User: The target is leptin from Phoca vitulina.

Target sequence: VPIQRVQDDTKTLIKTIITRINDISPPQGVCSRPRVAGLDFIPRVQSVRTLSGMDQILATYQQILTSLQSRSVVQIANDLANLRALLRLLASAKSCPVPRARGSDTIKGLGNVLRASVHSAEVVALSRLKAALQDMLRQLDRNPGC

Starting minibinder: LFDYMREYLKNNPPEEFLEFLQIFLKDAKALRPVVKKLYKKQGVPEDELQEVMNDFDEDIAEYKEAMAITKEIIAQ

This is the structural model for those sequences.
Amino acid sequence: VPIQRVQDDTKTLIKTIITRINDISPPQGVCSRPRVAGLDFIPRVQSVRTLSGMDQILATYQQILTSLQSRSVVQIANDLANLRALLRLLASAKSCPVPRARGSDTIKGLGNVLRASVHSAEVVALSRLKAALQDMLRQLDRNPGC
Amino acid sequence: LFDYMREYLKNNPPEEFLEFLQIFLKDAKALRPVVKKLYKKQGVPEDELQEVMNDFDEDIAEYKEAMAITKEIIAQ
Repeated sequence: VPIQRVQDDTKTLIKTIITRINDISPPQGVCSRPRVAGLDFIPRVQSVRTLSGMDQILATYQQILTSLQSRSVVQIANDLANLRALLRLLASAKSCPVPRARGSDTIKGLGNVLRASVHSAEVVALSRLKAALQDMLRQLDRNPGC
Repeated sequence: LFDYMREYLKNNPPEEFLEFLQIFLKDAKALRPVVKKLYKKQGVPEDELQEVMNDFDEDIAEYKEAMAITKEIIAQ
């Protein structure tokens, strides 16, 4: 499979996920604070230059969204699984070493925290995920490493 | 919070911002005792636990103040 087709499909899926997030969660400035007490386990955006780093960030968000058990985010969690598969295919097409997969480690107490704060956690998670996806879209044009 | 609030409200409806503040306030109040209990069970040192509880109290106070300001803007 041509590497360019895999990359185009990957970018198209990222754009689709961003659109779906916008449909569910309008932009909100409260989640752009440097700290939201109790929600520090949700990663803030960092620029990621490698396909493996992108996959690891997506694994963390996949775990968070799945743990929310919200009907509004189920499709997004499924989309992240598909995006991770495309990133692995892209890494394979670039002859990257395939590290032993291990999903994100379990975040301790995640279920209890999410149940107490499901609405704010969803808003923060979707906002930060969107920012991460926008950065990944930019990085894919810059030929990321492994 | 307040620097972002001023910039955001220049171009966005204050009613939507108030709704999000209410959500974050409600969740912060509900989460505070859950995190306290969880960290105590995990043996987190008392000074670290107090710092986290202070973080919750700061957030709650900021949400309440931002709500008051936003309500005043809506009333204009």

All structures and binding effects discussed here are inferred by computation, not measured. What does F24→Q/D27→Q/L38→N do to the binder?

Reply: All three sit on binder helix 2. F24 nestles against leptin's V30, V36, S120, V123 and V124, D27 hydrogen-bonds to leptin's H119 and S120, and L38 grazes leptin's G109 and V113. The predicted effect is strongly negative, and no reliable binding pose emerges. Losing a large nonpolar ring and a charged hydrogen-bond acceptor could each contribute. The starting design remains the current lead.

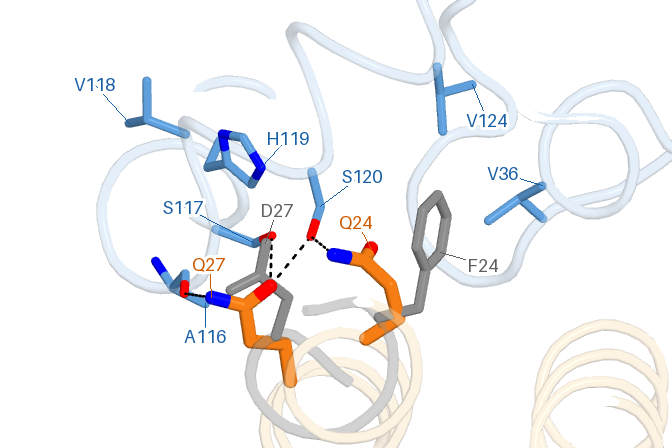
Binder D27→Q and F24→Q near leptin's V36, H119 and S120, with old side chains gray, new ones orange and target residues blue. Dashes in these pictures mark polar contacts in a single prediction; the text follows the consensus of the predictions, so the two can differ.

User: What about L31→Q/L38→H?

Reply: Binder L31, on helix 2, rests on leptin's G38 and V113, while L38 makes only glancing contact. The calculation heavily disfavors this variant and cannot place it with confidence. That patch of leptin probably prefers a nonpolar partner, though neither change is tested alone.

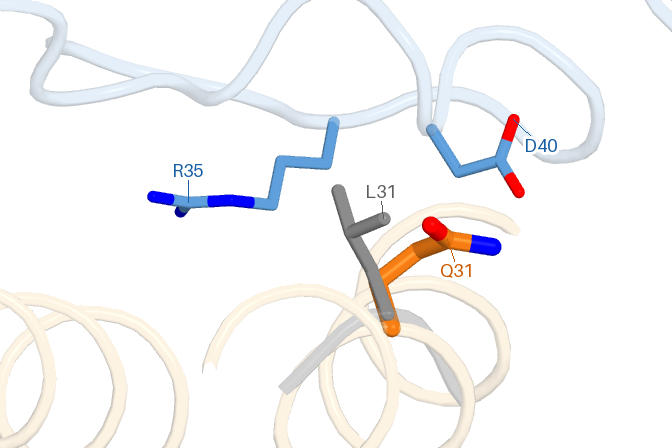
Binder L31→Q near leptin's R35 and D40, with the old binder overlaid on the new pose.

User: And F24→D/D59→N?

Reply: Binder F24 fills the hydrophobic patch around leptin's V30. D59, on helix 3, forms salt bridges with leptin's R33 and R35 and a hydrogen bond to its A37 backbone. The pair is predicted to be very harmful, leaving no dependable pose. Burying a carboxylate among valines is a likely cost.

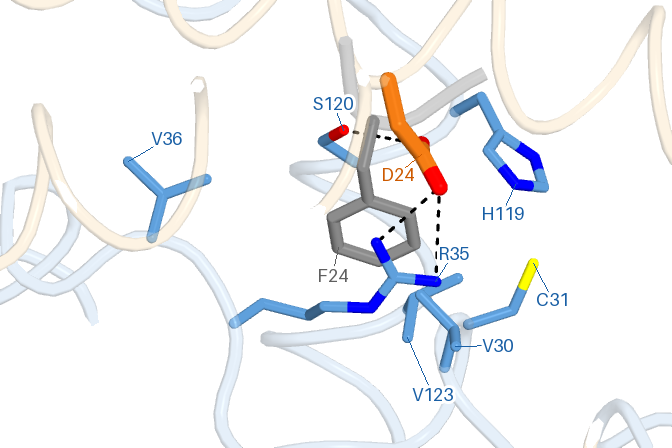
Binder F24→D with leptin's V30, V36, S120 and V123.

User: How does E16→V/I23→Q/D59→N fare?

Reply: On binder helix 2, E16 has no steady partner and I23 leans on leptin's H119; D59 pairs with the two arginines. The predicted effect is neutral, so the current lead stays. Q23 still touches H119, and N59 keeps the backbone hydrogen bond without the salt bridges. Those bridges appear dispensable, which points to F24→D as the trouble in the previous variant.

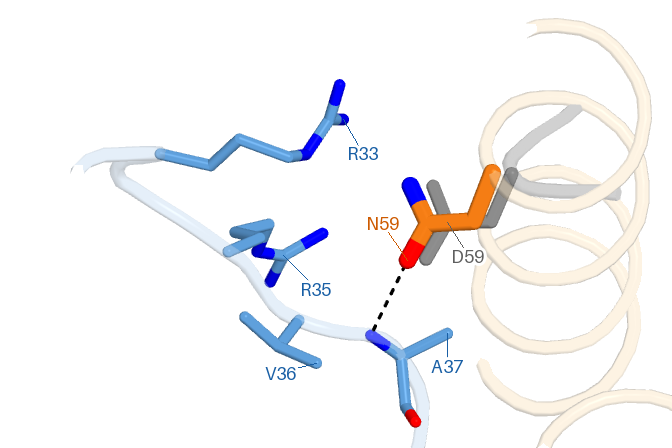
Binder D59→N beside leptin's R33, R35 and A37.

User: What happens with Y8→F/F24→E?

Reply: Binder Y8, on helix 1, brushes leptin's P27, Q28 and G29, and F24 sits among the valines. This variant is strongly disfavored, with no trustworthy pose. Glutamate is longer than aspartate, but presumably still brings an unwelcome charge to a greasy surface.

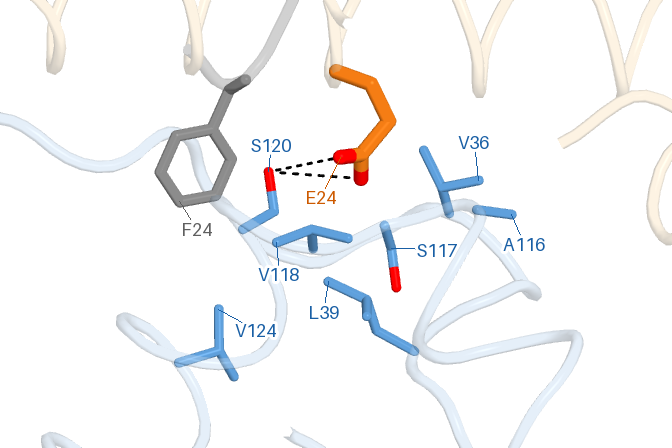
Binder F24→E with leptin's V36, L39, S120 and V124.

User: What about A30→E/D57→K?

Reply: Binder A30, on helix 2, lightly touches leptin's A116, and D57, on helix 3, has no stable contact. The changes are predicted to be harmless but are not kept. E30 grazes A116 just as alanine does, and K57 finds no partner, suggesting that both positions are exposed enough to carry a charge.

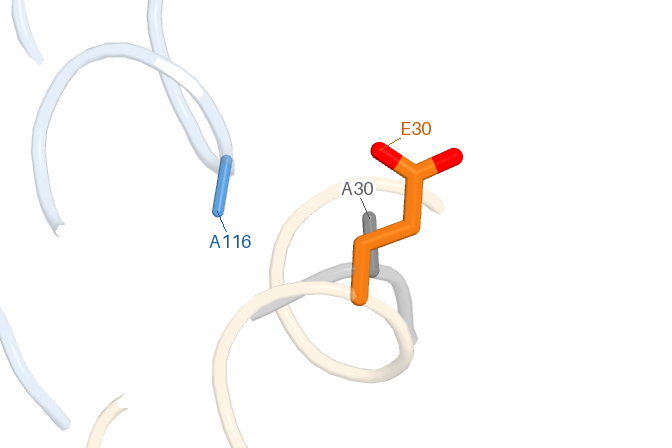
Binder A30→E next to leptin's A116.

User: And Y4→L/F24→D/K37→E?

Reply: Binder Y4, on helix 1, lies against leptin's G29, F24 covers the valine patch, and K37, on helix 2, makes no lasting contact. The predicted effect is sharply negative, and the binder's placement is uncertain. This fits a need for a nonpolar residue at position 24, although the other changes may contribute.

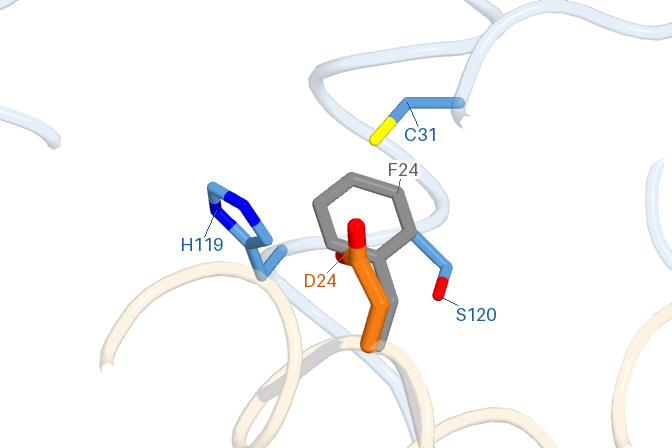
Binder F24→D near leptin's C31, H119 and S120, with the old binder superimposed on the new pose.

User: What does F20→W/D27→E do?

Reply: Binder F20, on helix 2, touches leptin's Q28 and V123. D27 lies against leptin's S117 and hydrogen-bonds to its H119 and S120. The calculation strongly favors this variant, which becomes the current lead. W20 spreads over leptin's P26, P27, V30 and V123, while E27 keeps the earlier hydrogen bonds and adds one to the H119 side chain. Glutamate's longer reach and the new packing against proline rings may both help, but their contributions cannot be separated.

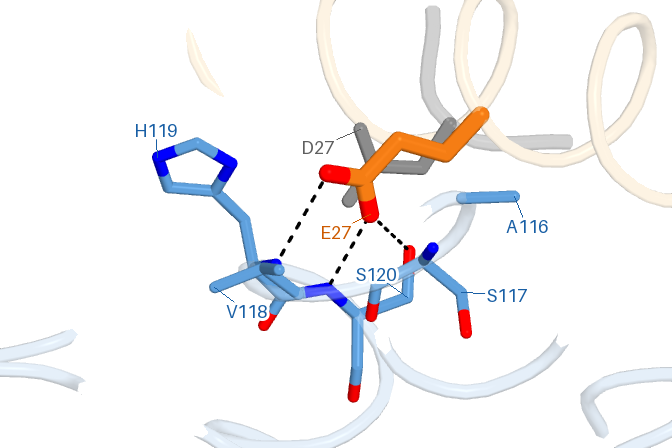
Binder D27→E beside leptin's S117, H119 and S120.

User: What about A30→E/A61→K on that background?

Reply: Binder A30 still skims leptin's A116, and A61, on helix 3, has no regular partner. The calculation is indifferent, and neither change is carried forward. E30 stays at the margin and K61 gains no steady contact, probably because both largely face solvent.

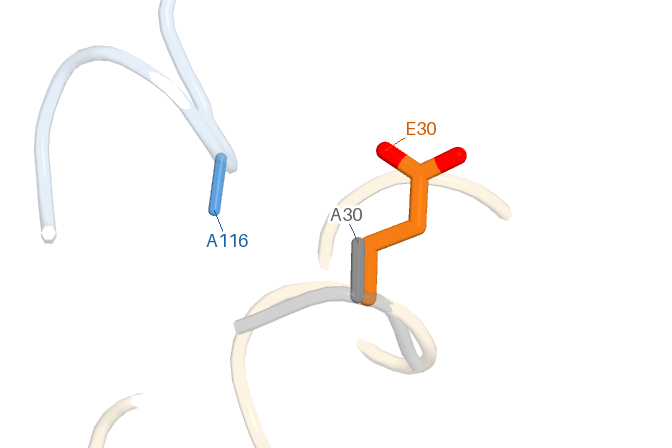
Binder A30→E alongside leptin's A116.

User: How about K37→E/Q42→K/T70→V?

Reply: Binder K37 and Q42 are on helix 2 and T70 is on helix 3, none in steady contact with leptin. The predicted effect is slightly positive, making this the current lead. The new side chains do not engage leptin either. Elsewhere, binder Y4 gains contact with leptin's P27 and a hydrogen bond to its Q28 backbone, while W20 loses leptin's V123. Any benefit seems indirect, and the contacts do not identify its source.

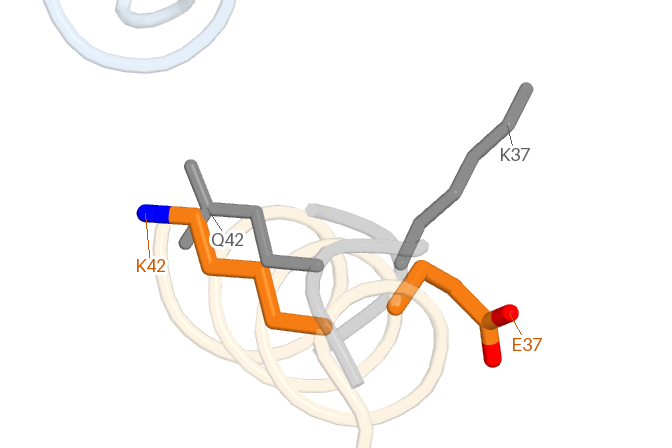
Binder Q42→K and K37→E, with no leptin residue close enough to draw.

User: And L1→W/V34→Q/V35→A?

Reply: L1, at the binder's tip, touches leptin's V30. On helix 2, V34 rests on leptin's N112 and V113, and V35 grazes its G38 and V113. The set is predicted to be very harmful. W1 hydrogen-bonds to leptin's S32 and meets R33, but Q34 makes only faint contact, A35 has no steady contact, and binder Y4 loses its hold on leptin's P27 through G29. Poorer nonpolar packing near V113 or a displaced binder tip could be responsible.

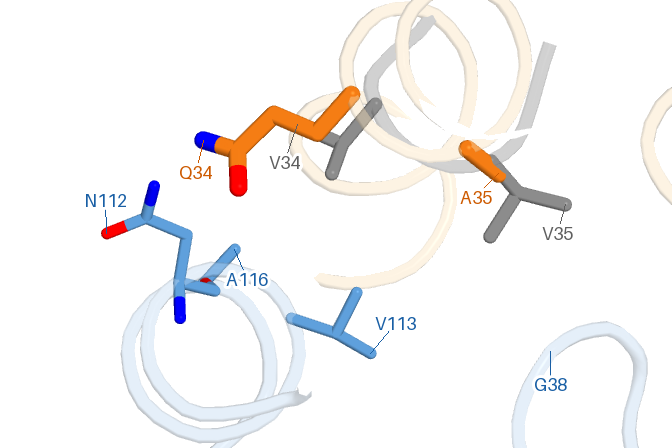
Binder V34→Q and V35→A with leptin's G38, N112, V113 and A116.

User: What happens with F17→M/W20→M/D59→Q?

Reply: Binder F17, on helix 2, covers leptin's P27 and V30, and W20 now meets leptin's P26, P27 and H119. D59 engages leptin's R33 and A37 backbone. The predicted effect is about neutral, and the current lead stands. M17 only brushes V30, M20 lies against P27 and Q28, and Q59 retains the backbone hydrogen bond without the salt bridge. Flexible, nonpolar methionine seems an adequate substitute here, so tryptophan is apparently not essential.

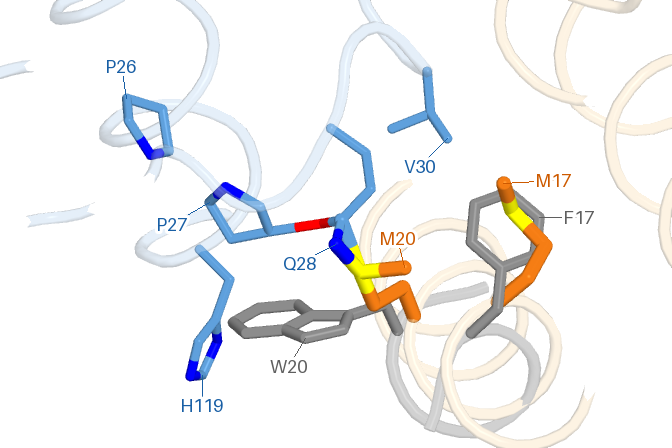
Binder W20→M and F17→M near leptin's P26, P27, Q28 and V30.

User: What about W20→Y/V35→N?

Reply: Binder W20 sits against leptin's two prolines and H119, and V35 lies at the fringe of leptin's G38 and V113. The predicted effect is probably negative, and the variant is set aside. Y20 keeps the prolines and hydrogen-bonds to leptin's S25 but loses H119, while N35 grazes only G38. Added polarity at either site may be the cost.

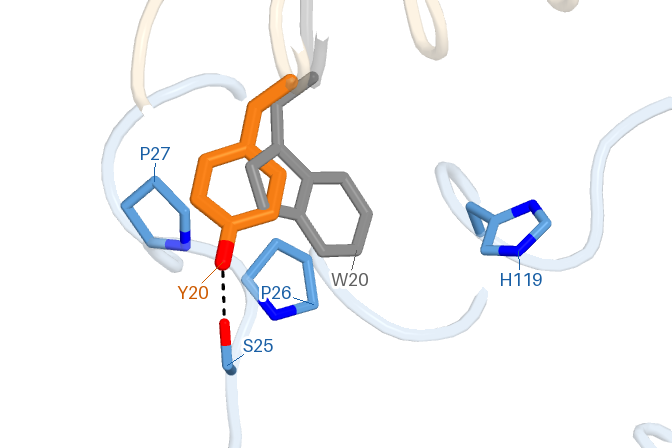
Binder W20→Y with leptin's S25, P26, P27 and H119.

User: And I23→T/F24→V?

Reply: Binder I23 touches leptin's H119, and F24 contacts leptin's V30, H119, S120 and V123. This pair is heavily disfavored by the calculation, and no convincing pose results. Since position 23 tolerates glutamine in an earlier variant, F24→V is the likelier cause. Valine is nonpolar but small, suggesting that this site needs bulk too.

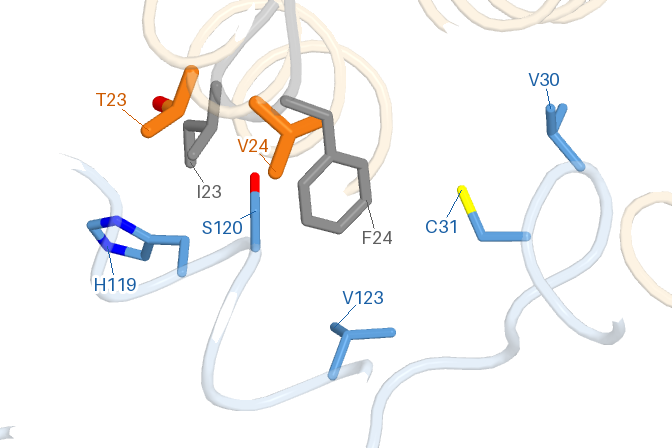
Binder F24→V and I23→T near leptin's V30, H119, S120 and V123.

User: What does N54→E/I69→M do?

Reply: Both residues are on binder helix 3, without steady target contacts. The pair is predicted to be slightly helpful and joins the current lead. Neither E54 nor M69 gains a partner on leptin, so the contacts leave this small gain unexplained.

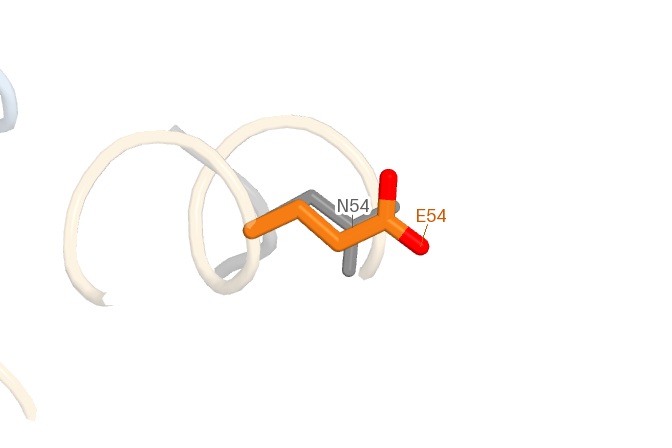
Binder N54→E, with no leptin residue near enough to show.

User: Which design comes out best overall?

Reply: The current lead, carrying F20→W/D27→E/K37→E/Q42→K/N54→E/I69→M/T70→V. The calculation favors it by a wide margin over the start and models its interface with confidence.

Final sequence: LFDYMREYLKNNPPEEFLEWLQIFLKEAKALRPVVKELYKKKGVPEDELQEVMEDFDEDIAEYKEAMAMVKEIIAQ

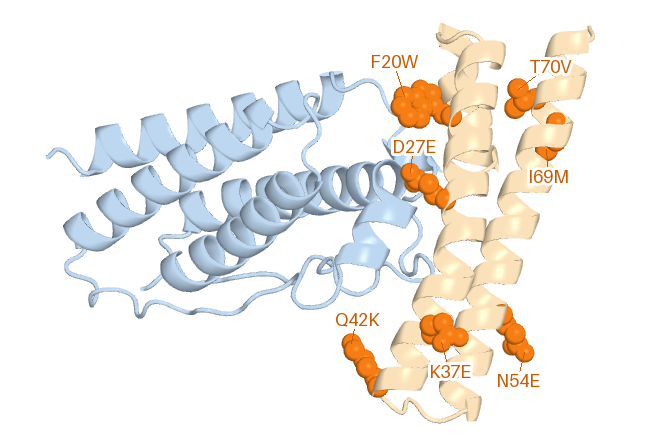
The whole final complex, with leptin pale blue, the binder pale orange and side chains that differ from the start as orange spheres.

User: So what does this target want from a binder?

Reply: The predictions favor an interface centered on binder helix 2. Position 24 suits a large nonpolar ring against leptin's V30, H119, S120 and V123. Position 27 suits a carboxylate that hydrogen-bonds to leptin's V118 through S120 backbone and to the H119 and S120 side chains. The largest gain pairs glutamate there with tryptophan at position 20, over leptin's P26 and P27, although methionine at 20 is tolerated in one combination.

They also favor keeping binder L31, V34 and V35 nonpolar near leptin's V113. On the flanks, binder Y4 lies along leptin's P27 through V30, and position 59 suits a side chain that can hydrogen-bond to leptin's A37 backbone. Binder D55, D59 and E62 pair with leptin's R33 and R35, but the charge at 59 appears optional.

The predictions argue most consistently against polar, charged or small residues at position 24. They also disfavor variants with polar replacements at 31, 34 or 35, though all of these changes come with others.